# Antibody Fv designs against the Thc operon regulatory protein

The target is the Thc operon regulatory protein from Cupriavidus oxalaticus, possibly a single domain of it.

Target sequence: MSARTLQLGFRKSKNTTPMEYLRLLRLHGARADLQQARQGKGTVSAIALRHGFTHLSLFSREYRREFGELPSQTLRAASQDPQRG

Starting Fv, numbered sequentially along each chain: VH: QVQLVQSGAEVKKPGSSVKVSCKASGGTFSRVLISWVRQAPGQGLEWMGGIVPYIDLPNYAQKFQGRVTITADESTSTAYMELSSLRSEDTAVYYCARTDLSAVLRSGSFLGGFDIWGQGTTVTVSS VL: QSALTQPASVSASPGQSITISCTGTSSDIGRFNAVSWYQQHPGKAPKLLIFDVSKRPSGVSHRFSGSKSGNTASLTISGLQAEDEADYYCSSLSDTTLGVFGTGTKVTVL

Modelled complex:
């Protein structure tokens, strides 16, 4: 992959502020926790709160925008994966 | 325990490019910011850009936008900085530095400092 | 993004205290509690002294302290010693970048 191709792939990031970067860090941290968690009552809300998200519906919309699925869908898929033990 | 080990010194001609590597030993790229900071002879520290590898999204200082490319390879715990269209004023020591992001920021929390630095890579640009 | 402004040099005698200022704007120091300070001896990589305005990493002497007020951060070195002779840099987040450094301050122990 050429350096020009990599530069074109990063064009969207020129508008990313440090506050948006920190939000992305929190979303990716929440996803990692969801991928390791077991399904249970309040698991999505507990993980969202751990990563500083106080409004669950807003978290879910932002999560879906970033990852293409809801947090509950990530949790359900992770809990059903027999390869994770 | 964690160390950042950089590639060796480079001598380059104007108009060429340089790519400096920064390998984390004794740890991984889990939840870190890797920044690139340069220092020309007799001059101060200058932040060039950085990357959080697992997001794979760099942030660049405006001065270097378009000339610098920062990448990371999580499988080898190595970050790279490539600077193109080199000029004599790019002669400097280039450092990589780490910020530990393990304590994810909450309300009132902010990014920590550059707690681990590589040894530096001298790049000399001359005819 | 402009560098944060520091005095070019500061000097004092052993045992005295000095304060190094680091002045930014409402878009960096004034907005974020993310100021860090670094010590650099000649030919060496910088060493972290203070992060998050006023926190000291393990192993850094209590003689180093940090604070901020408005758009200005400060590093205080109390009980100045010969080995404190070095260059000192502040750093912060800004609205646009994950890092910006100050212009640097040379500390001379008289």
């Amino acid at each position: 992959m050429s350096a020009r191709t990599l530069q074109l792939g990063f064009r969207k990031s020129k508008n990313t502020t440090p506050m948006e970067y920190l939000r992305l860090l929190r979303l990716h941290g929440a996803r990692a926790d969801l991928q390791q968690a077991r399904q249970g009552k309040g698991t999505v809300s507990a993980i969202a709160l751990r990563h500083g998200f106080t409004h669950l519906s807003l978290f879910s919309r932002e999560y879906r925008r970033e990852f293409g699925e809801l947090p509950s869908q990530t949790l359900r898929a992770a809990s059903q994966d027999p390869q994770r033990g | 325990q964690v160390q950042l080990v950089q590639s060796g010194a480079e001598v380059k001609k104007p108009g060429s490019s340089v790519k400096v590597s920064c390998k984390a030993s004794g740890g991984t790229f889990s939840r870190v910011l890797i920044s690139w900071v340069r220092q020309a002879p007799g001059q101060g520290l200058e932040w060039m850009g950085g990357i959080v590898p697992y997001i794979d999204l760099p942030n660049y200082a405006q001065k270097f936008q378009g000339r610098v490319t920062i990448t990371a390879d999580e499988s080898t715990s190595t970050a790279y900085m490539e600077l193109s269209s080199l000029r004599s004023e790019d002669t400097a020591v280039y450092y990589c530095a780490r910020t530990d992001l393990s304590a994810v920021l909450r309300s009132g929390s902010f990014l920590g400092g550059f707690d681990i630095w590589g040894q530096g890579t001298t790049v000399t640009v001359s005819s | 993004q402009s560098a944060l402004t520091q005095p070019a040099s500061v000097s004092a005698s052993p045992g005295q205290s000095i304060t190094i200022s680091c002045t930014g704007t409402s878009s960096d120091i004034g907005r974020f509690n993310a100021v860090s300070w670094y010590q650099q001896h000649p030919g060496k990589a910088p060493k972290l002294l203070i992060f998050d305005v006023s926190k000291r990493p393990s192993g850094v002497s209590h003689r180093f302290s940090g604070s901020k007020s408005g758009n200005t951060a400060s590093l205080t070195i109390s009980g100045l010693q010969a080995e404190d002779e070095a260059d000192y840099y502040c750093s912060s987040l800004s609205d646009t970048t994950l890092g910006v450094f100050g212009t640097g301050t040379k500390v001379t122990v008289l």

All structures and effects on binding described here are computed predictions, not measurements.

## Step 1: heavy-chain I55Q

Heavy-chain I55, in CDR-H2, rests against target L25 and H28. With glutamine here, the variant is predicted to bind far less strongly than the starting design, which is kept. No reliable complex emerges, but a polar amide is probably a poor substitute for branched hydrocarbon against this leucine and histidine.

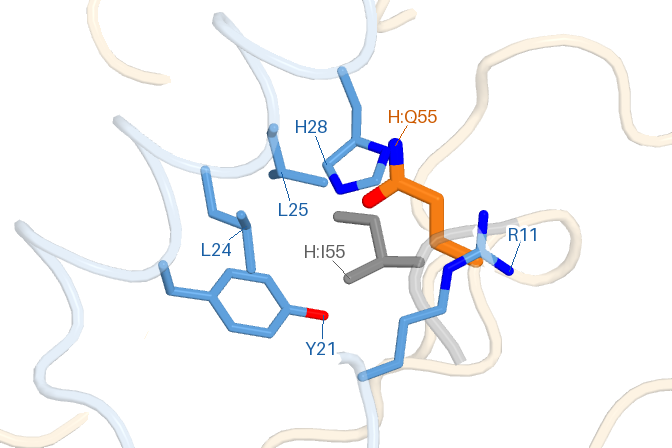
Heavy-chain I55Q near target L24, L25 and H28, with the old side chain gray, the new one orange and target residues blue. Each close-up shows one of several predicted models, with close polar atoms joined by dashes; some don't hold up in repeat predictions, and the text doesn't count them.

## Step 2: heavy-chain L57F and L111F, light-chain S94R

Heavy-chain L57 lies against target Y21 and L24, and its backbone hydrogen-bonds to Y21. Heavy-chain L111 meets target L22, while light-chain S94 grazes target P18. The replacements are expected to leave the Fv less able to bind and are dropped. The variant's placement is uncertain. All three side chains grow, so crowding is plausible, but none can be singled out.

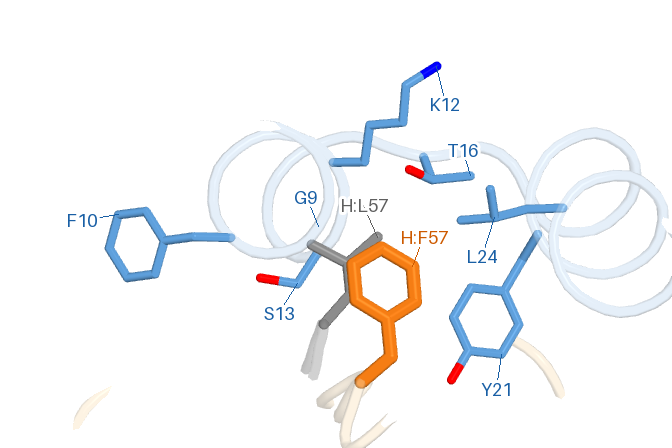
Heavy-chain L57F beside target T16, Y21 and L24.

## Step 3: heavy-chain L57Y

Only the leucine against target Y21 and L24 changes here, becoming tyrosine. The predicted effect is unfavorable for binding, so leucine stays. No dependable contacts can be read, though this step and the previous one both fit a site that accommodates leucine better than an aromatic ring.

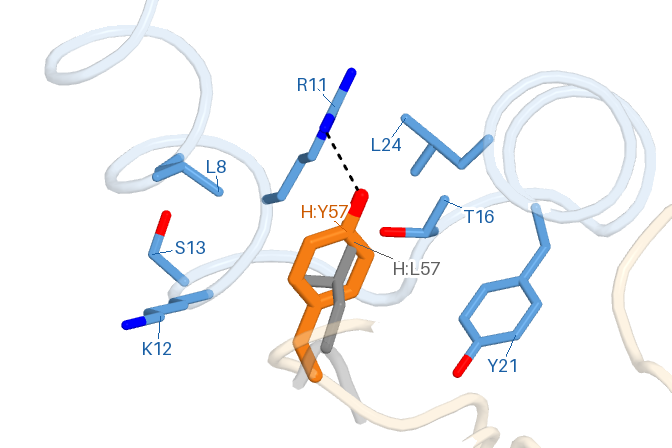
Heavy-chain L57Y beside target T16, Y21 and L24.

## Step 4: heavy-chain I51A

Heavy-chain I51, in CDR-H2, only brushes target Y21. The alanine variant is computed to bind less strongly than the best design so far and is set aside. Alanine still brushes Y21, but heavy-chain L111 loses its contact with target L22. The isoleucine may act indirectly, supporting the loops that face the target.

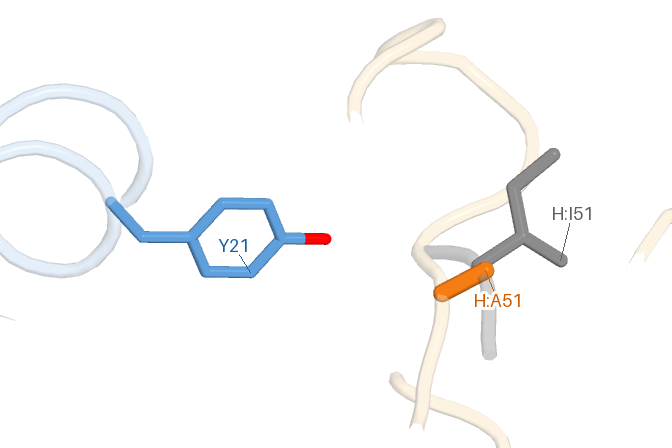
Heavy-chain I51A with target Y21.

## Step 5: heavy-chain V104S and L105A, light-chain T96G

In CDR-H3, V104 has no lasting target contact and L105 skims target R26 and H51. Light-chain T96 just reaches target P18. Together, the replacements are expected to weaken binding and are not kept. The complex is too uncertain to interpret, and the faint original contacts do not explain the loss.

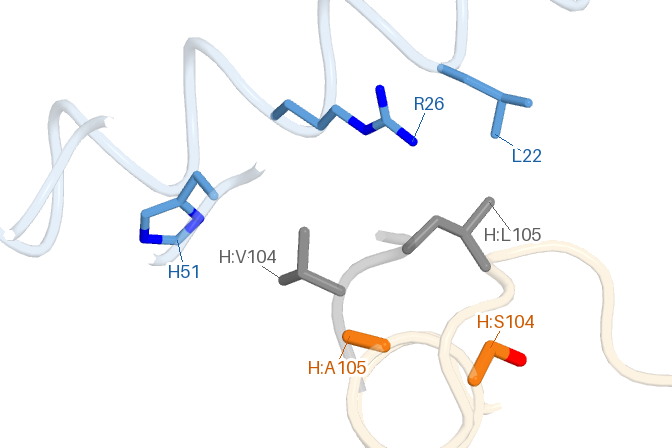
Heavy-chain L105A and V104S, overlaid on the earlier pose, with target L22, R26 and H51.

## Step 6: heavy-chain P58A

Heavy-chain P58, in CDR-H2, makes glancing contact with target Y21. The modelled effect of alanine is unfavorable, and proline stays. The variant finds no convincing position on the target. Perhaps so small a side chain leaves this part of the loop poorly supported.

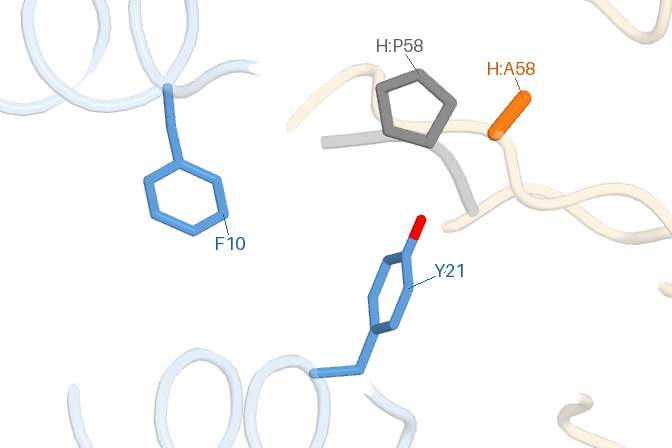
Heavy-chain P58A with target F10 and Y21.

## Step 7: light-chain D95N

Light-chain D95, in CDR-L3, lies at the fringe of target P18. The asparagine variant is predicted to bind about as strongly as the best design so far and is not adopted. Heavy-chain N59 gains a hydrogen bond to target T16, and heavy-chain Y60 and Q65 engage target N15, while heavy-chain Y54 leaves target H28. These changes may offset each other, and the negative charge seems dispensable.

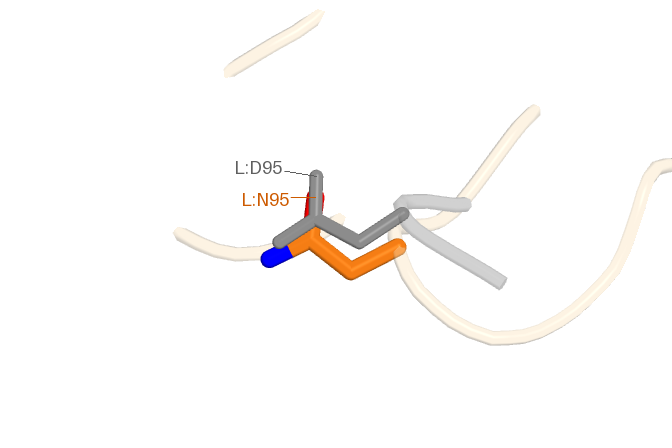
Light-chain D95N, with the old binder overlaid on the new pose and no target residue close enough to draw.

## Step 8: light-chain S94Y

Light-chain S94, in CDR-L3, has only marginal contact with target P18. Tyrosine is expected to leave the Fv less able to bind, so serine remains. No trustworthy arrangement is found. As with arginine in step 2, a large side chain may not fit this part of the loop.

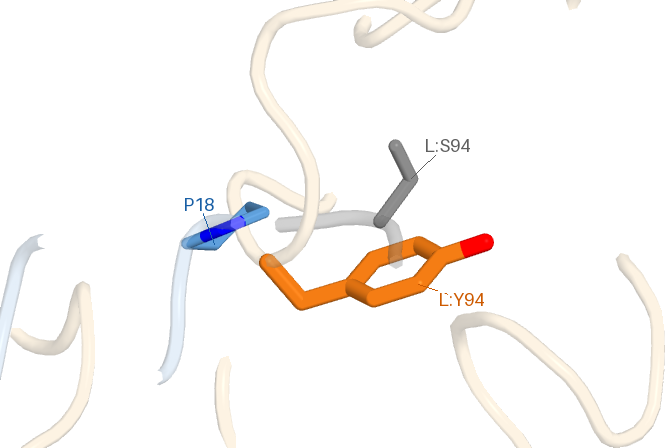
Light-chain S94Y, overlaid on the earlier pose, with target P18.

## Step 9: heavy-chain L57F and P58H, light-chain F32T

Heavy-chain L57 contacts target Y21 and L24, and its neighbor P58 grazes Y21. Light-chain F32, in CDR-L1, leans on target M19. The computed effect is unfavorable, and the set is discarded. With the binding geometry unresolved, a ring at heavy-chain 57 and lost cover for target M19 are both plausible causes, neither isolated here.

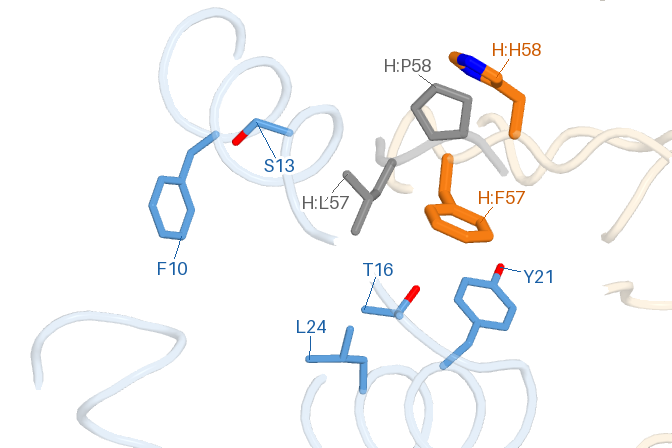
Heavy-chain L57F and P58H near target F10, Y21 and L24.

## Step 10: heavy-chain P58L

Leucine replaces the proline that grazes target Y21. The variant is predicted to bind about as strongly as the best design so far, which stays unchanged. Heavy-chain L58 forms a backbone-to-backbone hydrogen bond with target T16, heavy-chain V104 reaches target L25, and light-chain R31 meets target M19. In exchange, heavy-chain V52 and L111 lose target L25 and L22 respectively, and heavy-chain L57 loses its hydrogen bond. The trade appears even.

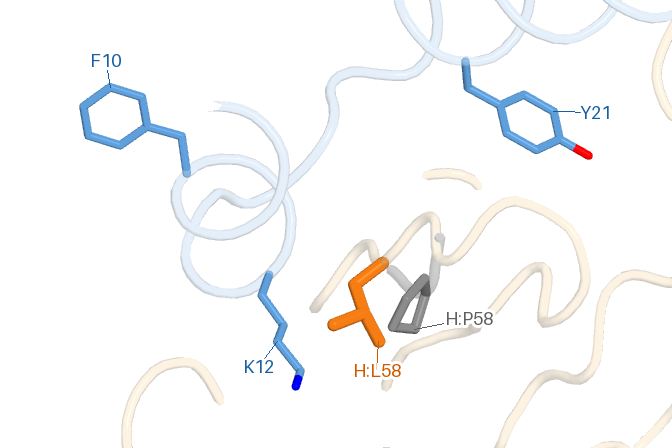
Heavy-chain P58L with target F10, K12 and Y21.

## Step 11: heavy-chain L101F, light-chain T97L and L98V

Heavy-chain L101 sits against target L25. Light-chain L98 covers target P18 and Y21, while its neighbor T97 skims P18. The replacements are expected to leave the Fv far less able to bind and are dropped. No credible complex results. Reshaping two hydrophobic contacts at once may spoil the fit, although each replacement's share is unknown.

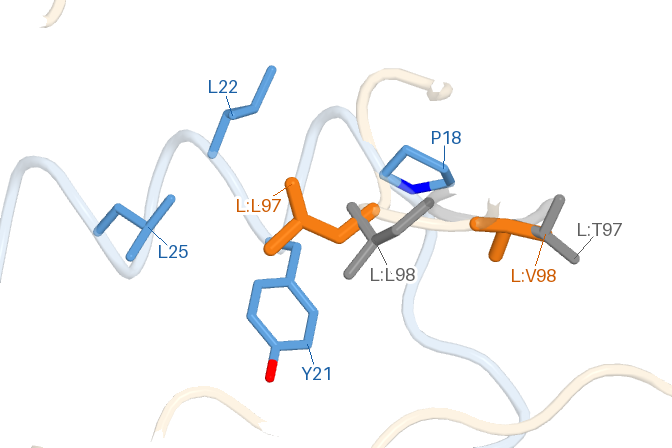
Light-chain L98V and T97L, overlaid on the earlier pose, with target P18, Y21, L22 and L25.

## Step 12: heavy-chain P58L and V104A, light-chain F32Y

Heavy-chain P58 brushes target Y21, heavy-chain V104 has no regular partner, and light-chain F32 contacts target M19. The predicted effect is unfavorable, so the starting design stands. The new contacts cannot be established. Since P58L alone is neutral, the cost probably comes from the other replacements or from the combination.

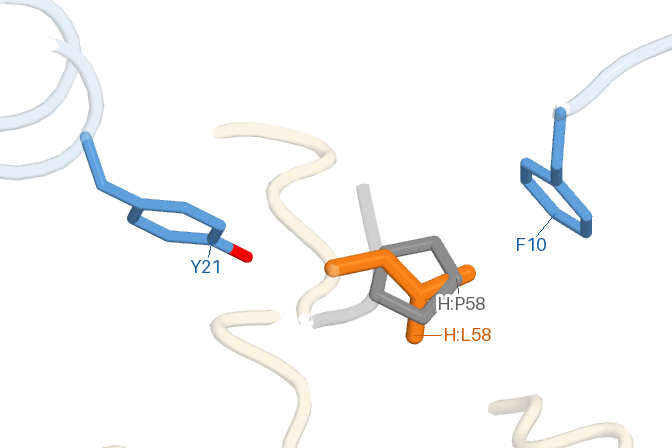
Heavy-chain P58L, overlaid on the earlier pose, with target F10 and Y21.

## Step 13: heavy-chain G108S

Heavy-chain G108, in CDR-H3, makes no consistent contact with the target. The serine variant is predicted to bind more strongly and becomes the best design so far.

Serine has no steady partner either. Heavy-chain V104 gains a backbone hydrogen bond to target R26, while heavy-chain Y54 and L111 lose target H28 and L22 respectively. The benefit is probably indirect: serine allows fewer backbone conformations than glycine and may settle the loop in a useful shape.

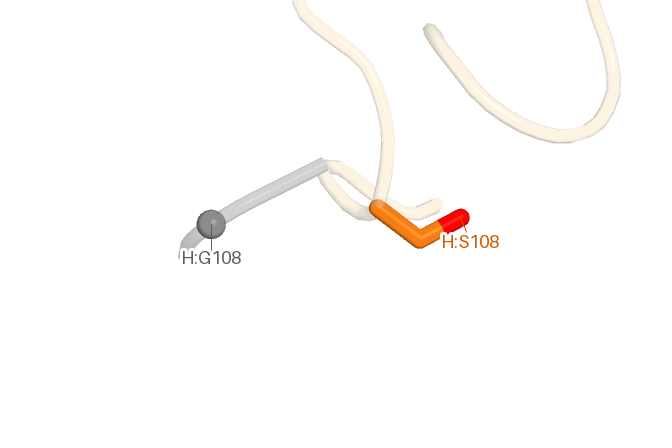
Heavy-chain G108S, with the old binder overlaid on the new pose and no target residue close enough to draw.

## Step 14: heavy-chain D56Q

In the design carrying G108S, heavy-chain D56 lies against target K12 and forms a salt bridge with it. Glutamine is expected to weaken binding, so aspartate stays. The new residue holds no stable contact, although heavy-chain Y54 regains target H28 and hydrogen-bonds to the backbone of target G29. In this pose, those gains apparently fail to make up for losing the lysine.

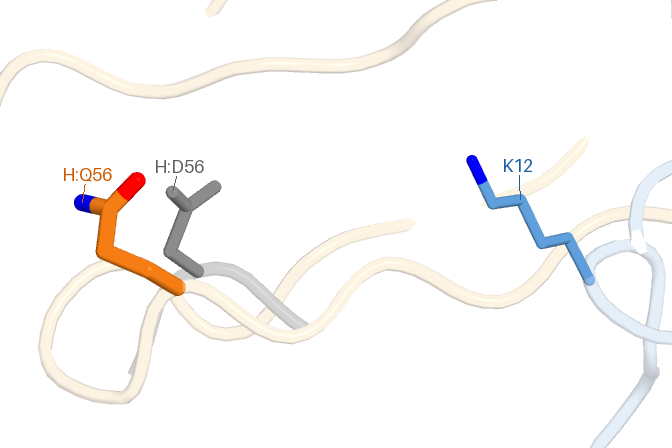
Heavy-chain D56Q with target K12.

## Step 15: heavy-chain P58Y, light-chain L93F and D95E

Heavy-chain P58 now skims target K12, N15 and Y21. Light-chain L93 grazes target P18 and L22, and light-chain D95 just reaches P18. The computed effect is favorable for binding, and all three replacements join G108S in the best design so far.

The Fv shifts on the target. Heavy-chain Y58 lies along target S13, K14 and N15, and its backbone pairs with those of target K14 and T16. Light-chain F93 fits against target P18, Y21 and L22, while light-chain E95 remains peripheral.

Elsewhere in the heavy chain, Y54 gains target H28, I55 gains target L25, and D56 forms a salt bridge with target R11. Heavy-chain V52 leaves target L25, and target Y21 loses its hydrogen bond to heavy-chain L57 and its contact with heavy-chain N59. Both new rings plausibly fill loosely covered surfaces, but this step cannot divide the credit.

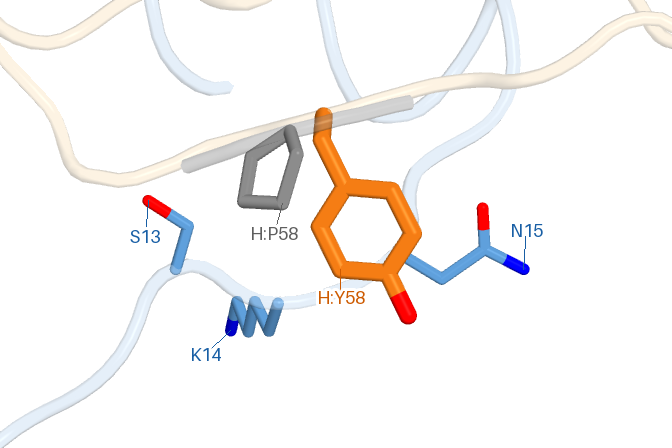
Heavy-chain P58Y beside target S13, K14 and N15, with the old binder overlaid on the new pose.

## Step 16: light-chain T97W

Light-chain T97, in CDR-L3, touches target P18 only lightly. The tryptophan variant is predicted to bind far less strongly than the best design so far and is discarded. It has no well-defined placement. The large indole may crowd the target around P18 and disturb neighboring light-chain contacts.

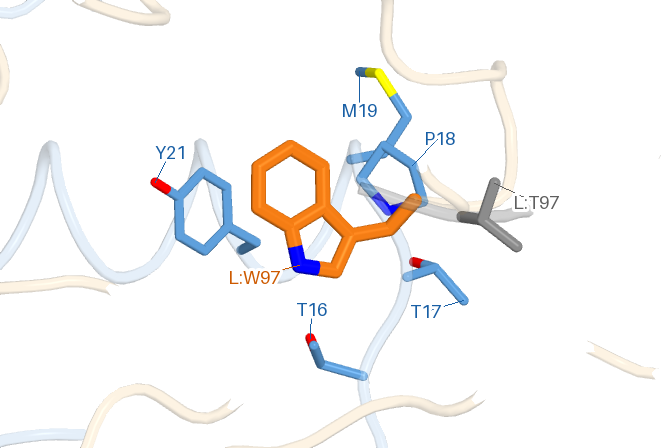
Light-chain T97W, overlaid on the earlier pose, with target T17, P18, M19 and Y21.

## Step 17: heavy-chain D56G

Heavy-chain D56 now has a salt bridge to target R11 and a backbone-to-backbone hydrogen bond with target K14. Glycine is expected to leave the Fv about as able to bind and is not carried forward. The salt bridge disappears, but the backbone bond survives. Backbone pairing may now secure the loop, making the charge less important than in step 14, though both the replacement and the background differ.

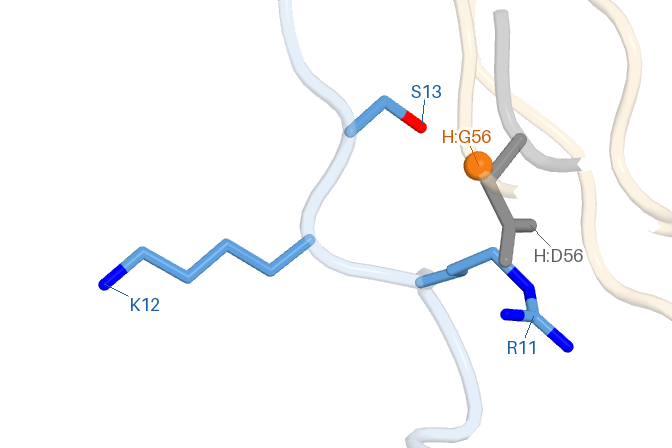
Heavy-chain D56G with target R11, K12 and S13.

## Step 18: light-chain F93L

Light-chain F93 spans target P18, Y21 and L22, and this replacement restores the original leucine. The predicted effect is strongly unfavorable, so phenylalanine stays. Leucine holds only target L22, and light-chain F32 loses target P18. This isolates F93 as important in the current design, probably because its broad ring covers a surface that leucine cannot span.

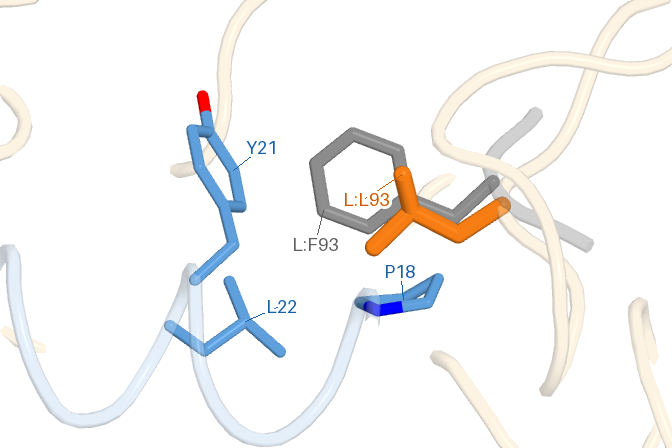
Light-chain F93L with target P18, Y21 and L22.

## The final design: heavy-chain P58Y and G108S, light-chain L93F and D95E

The design from step 15 is the best overall. It is predicted to bind far better than the start, with moderate confidence in the modelled interface.

Final Fv: VH: QVQLVQSGAEVKKPGSSVKVSCKASGGTFSRVLISWVRQAPGQGLEWMGGIVPYIDLYNYAQKFQGRVTITADESTSTAYMELSSLRSEDTAVYYCARTDLSAVLRSSSFLGGFDIWGQGTTVTVSS VL: QSALTQPASVSASPGQSITISCTGTSSDIGRFNAVSWYQQHPGKAPKLLIFDVSKRPSGVSHRFSGSKSGNTASLTISGLQAEDEADYYCSSFSETTLGVFGTGTKVTVL

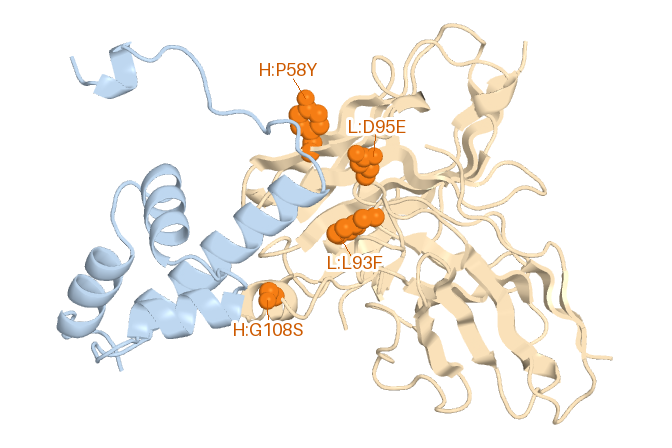
The whole final complex, with the target pale blue, the binder pale orange and side chains that differ from the start as orange spheres.

## What this target wants from a binder

The predictions favor hydrophobic cover over the target's helical surface from P18 to H28. The clearest preference is for phenylalanine at light-chain 93, against target P18, Y21 and L22, flanked by light-chain F32 and L98. Heavy-chain 55 favors a nonpolar side chain against target L25 and H28, and heavy-chain 57 favors leucine over an aromatic ring, at least in the starting pose. Heavy-chain V52, Y54, L101, L105 and L111 complete this cover, though none is tested alone.

Along the target loop from R11 to T16, the favored design pairs backbones through heavy-chain 56 and 58. Tyrosine at 58 belongs to an improving combination, and the charge at 56 appears optional once that pairing exists. Serine is favored over glycine at heavy-chain 108, which ends up against target R26 and H51.

The predictions argue against glutamine at heavy-chain 55, alanine at heavy-chain 51 or 58, and bulky side chains at light-chain 94 or 97. A faint contact does not by itself mean there is room to grow: within CDR-L3, a ring is predicted to help at 93 and to hurt at 94 and 97.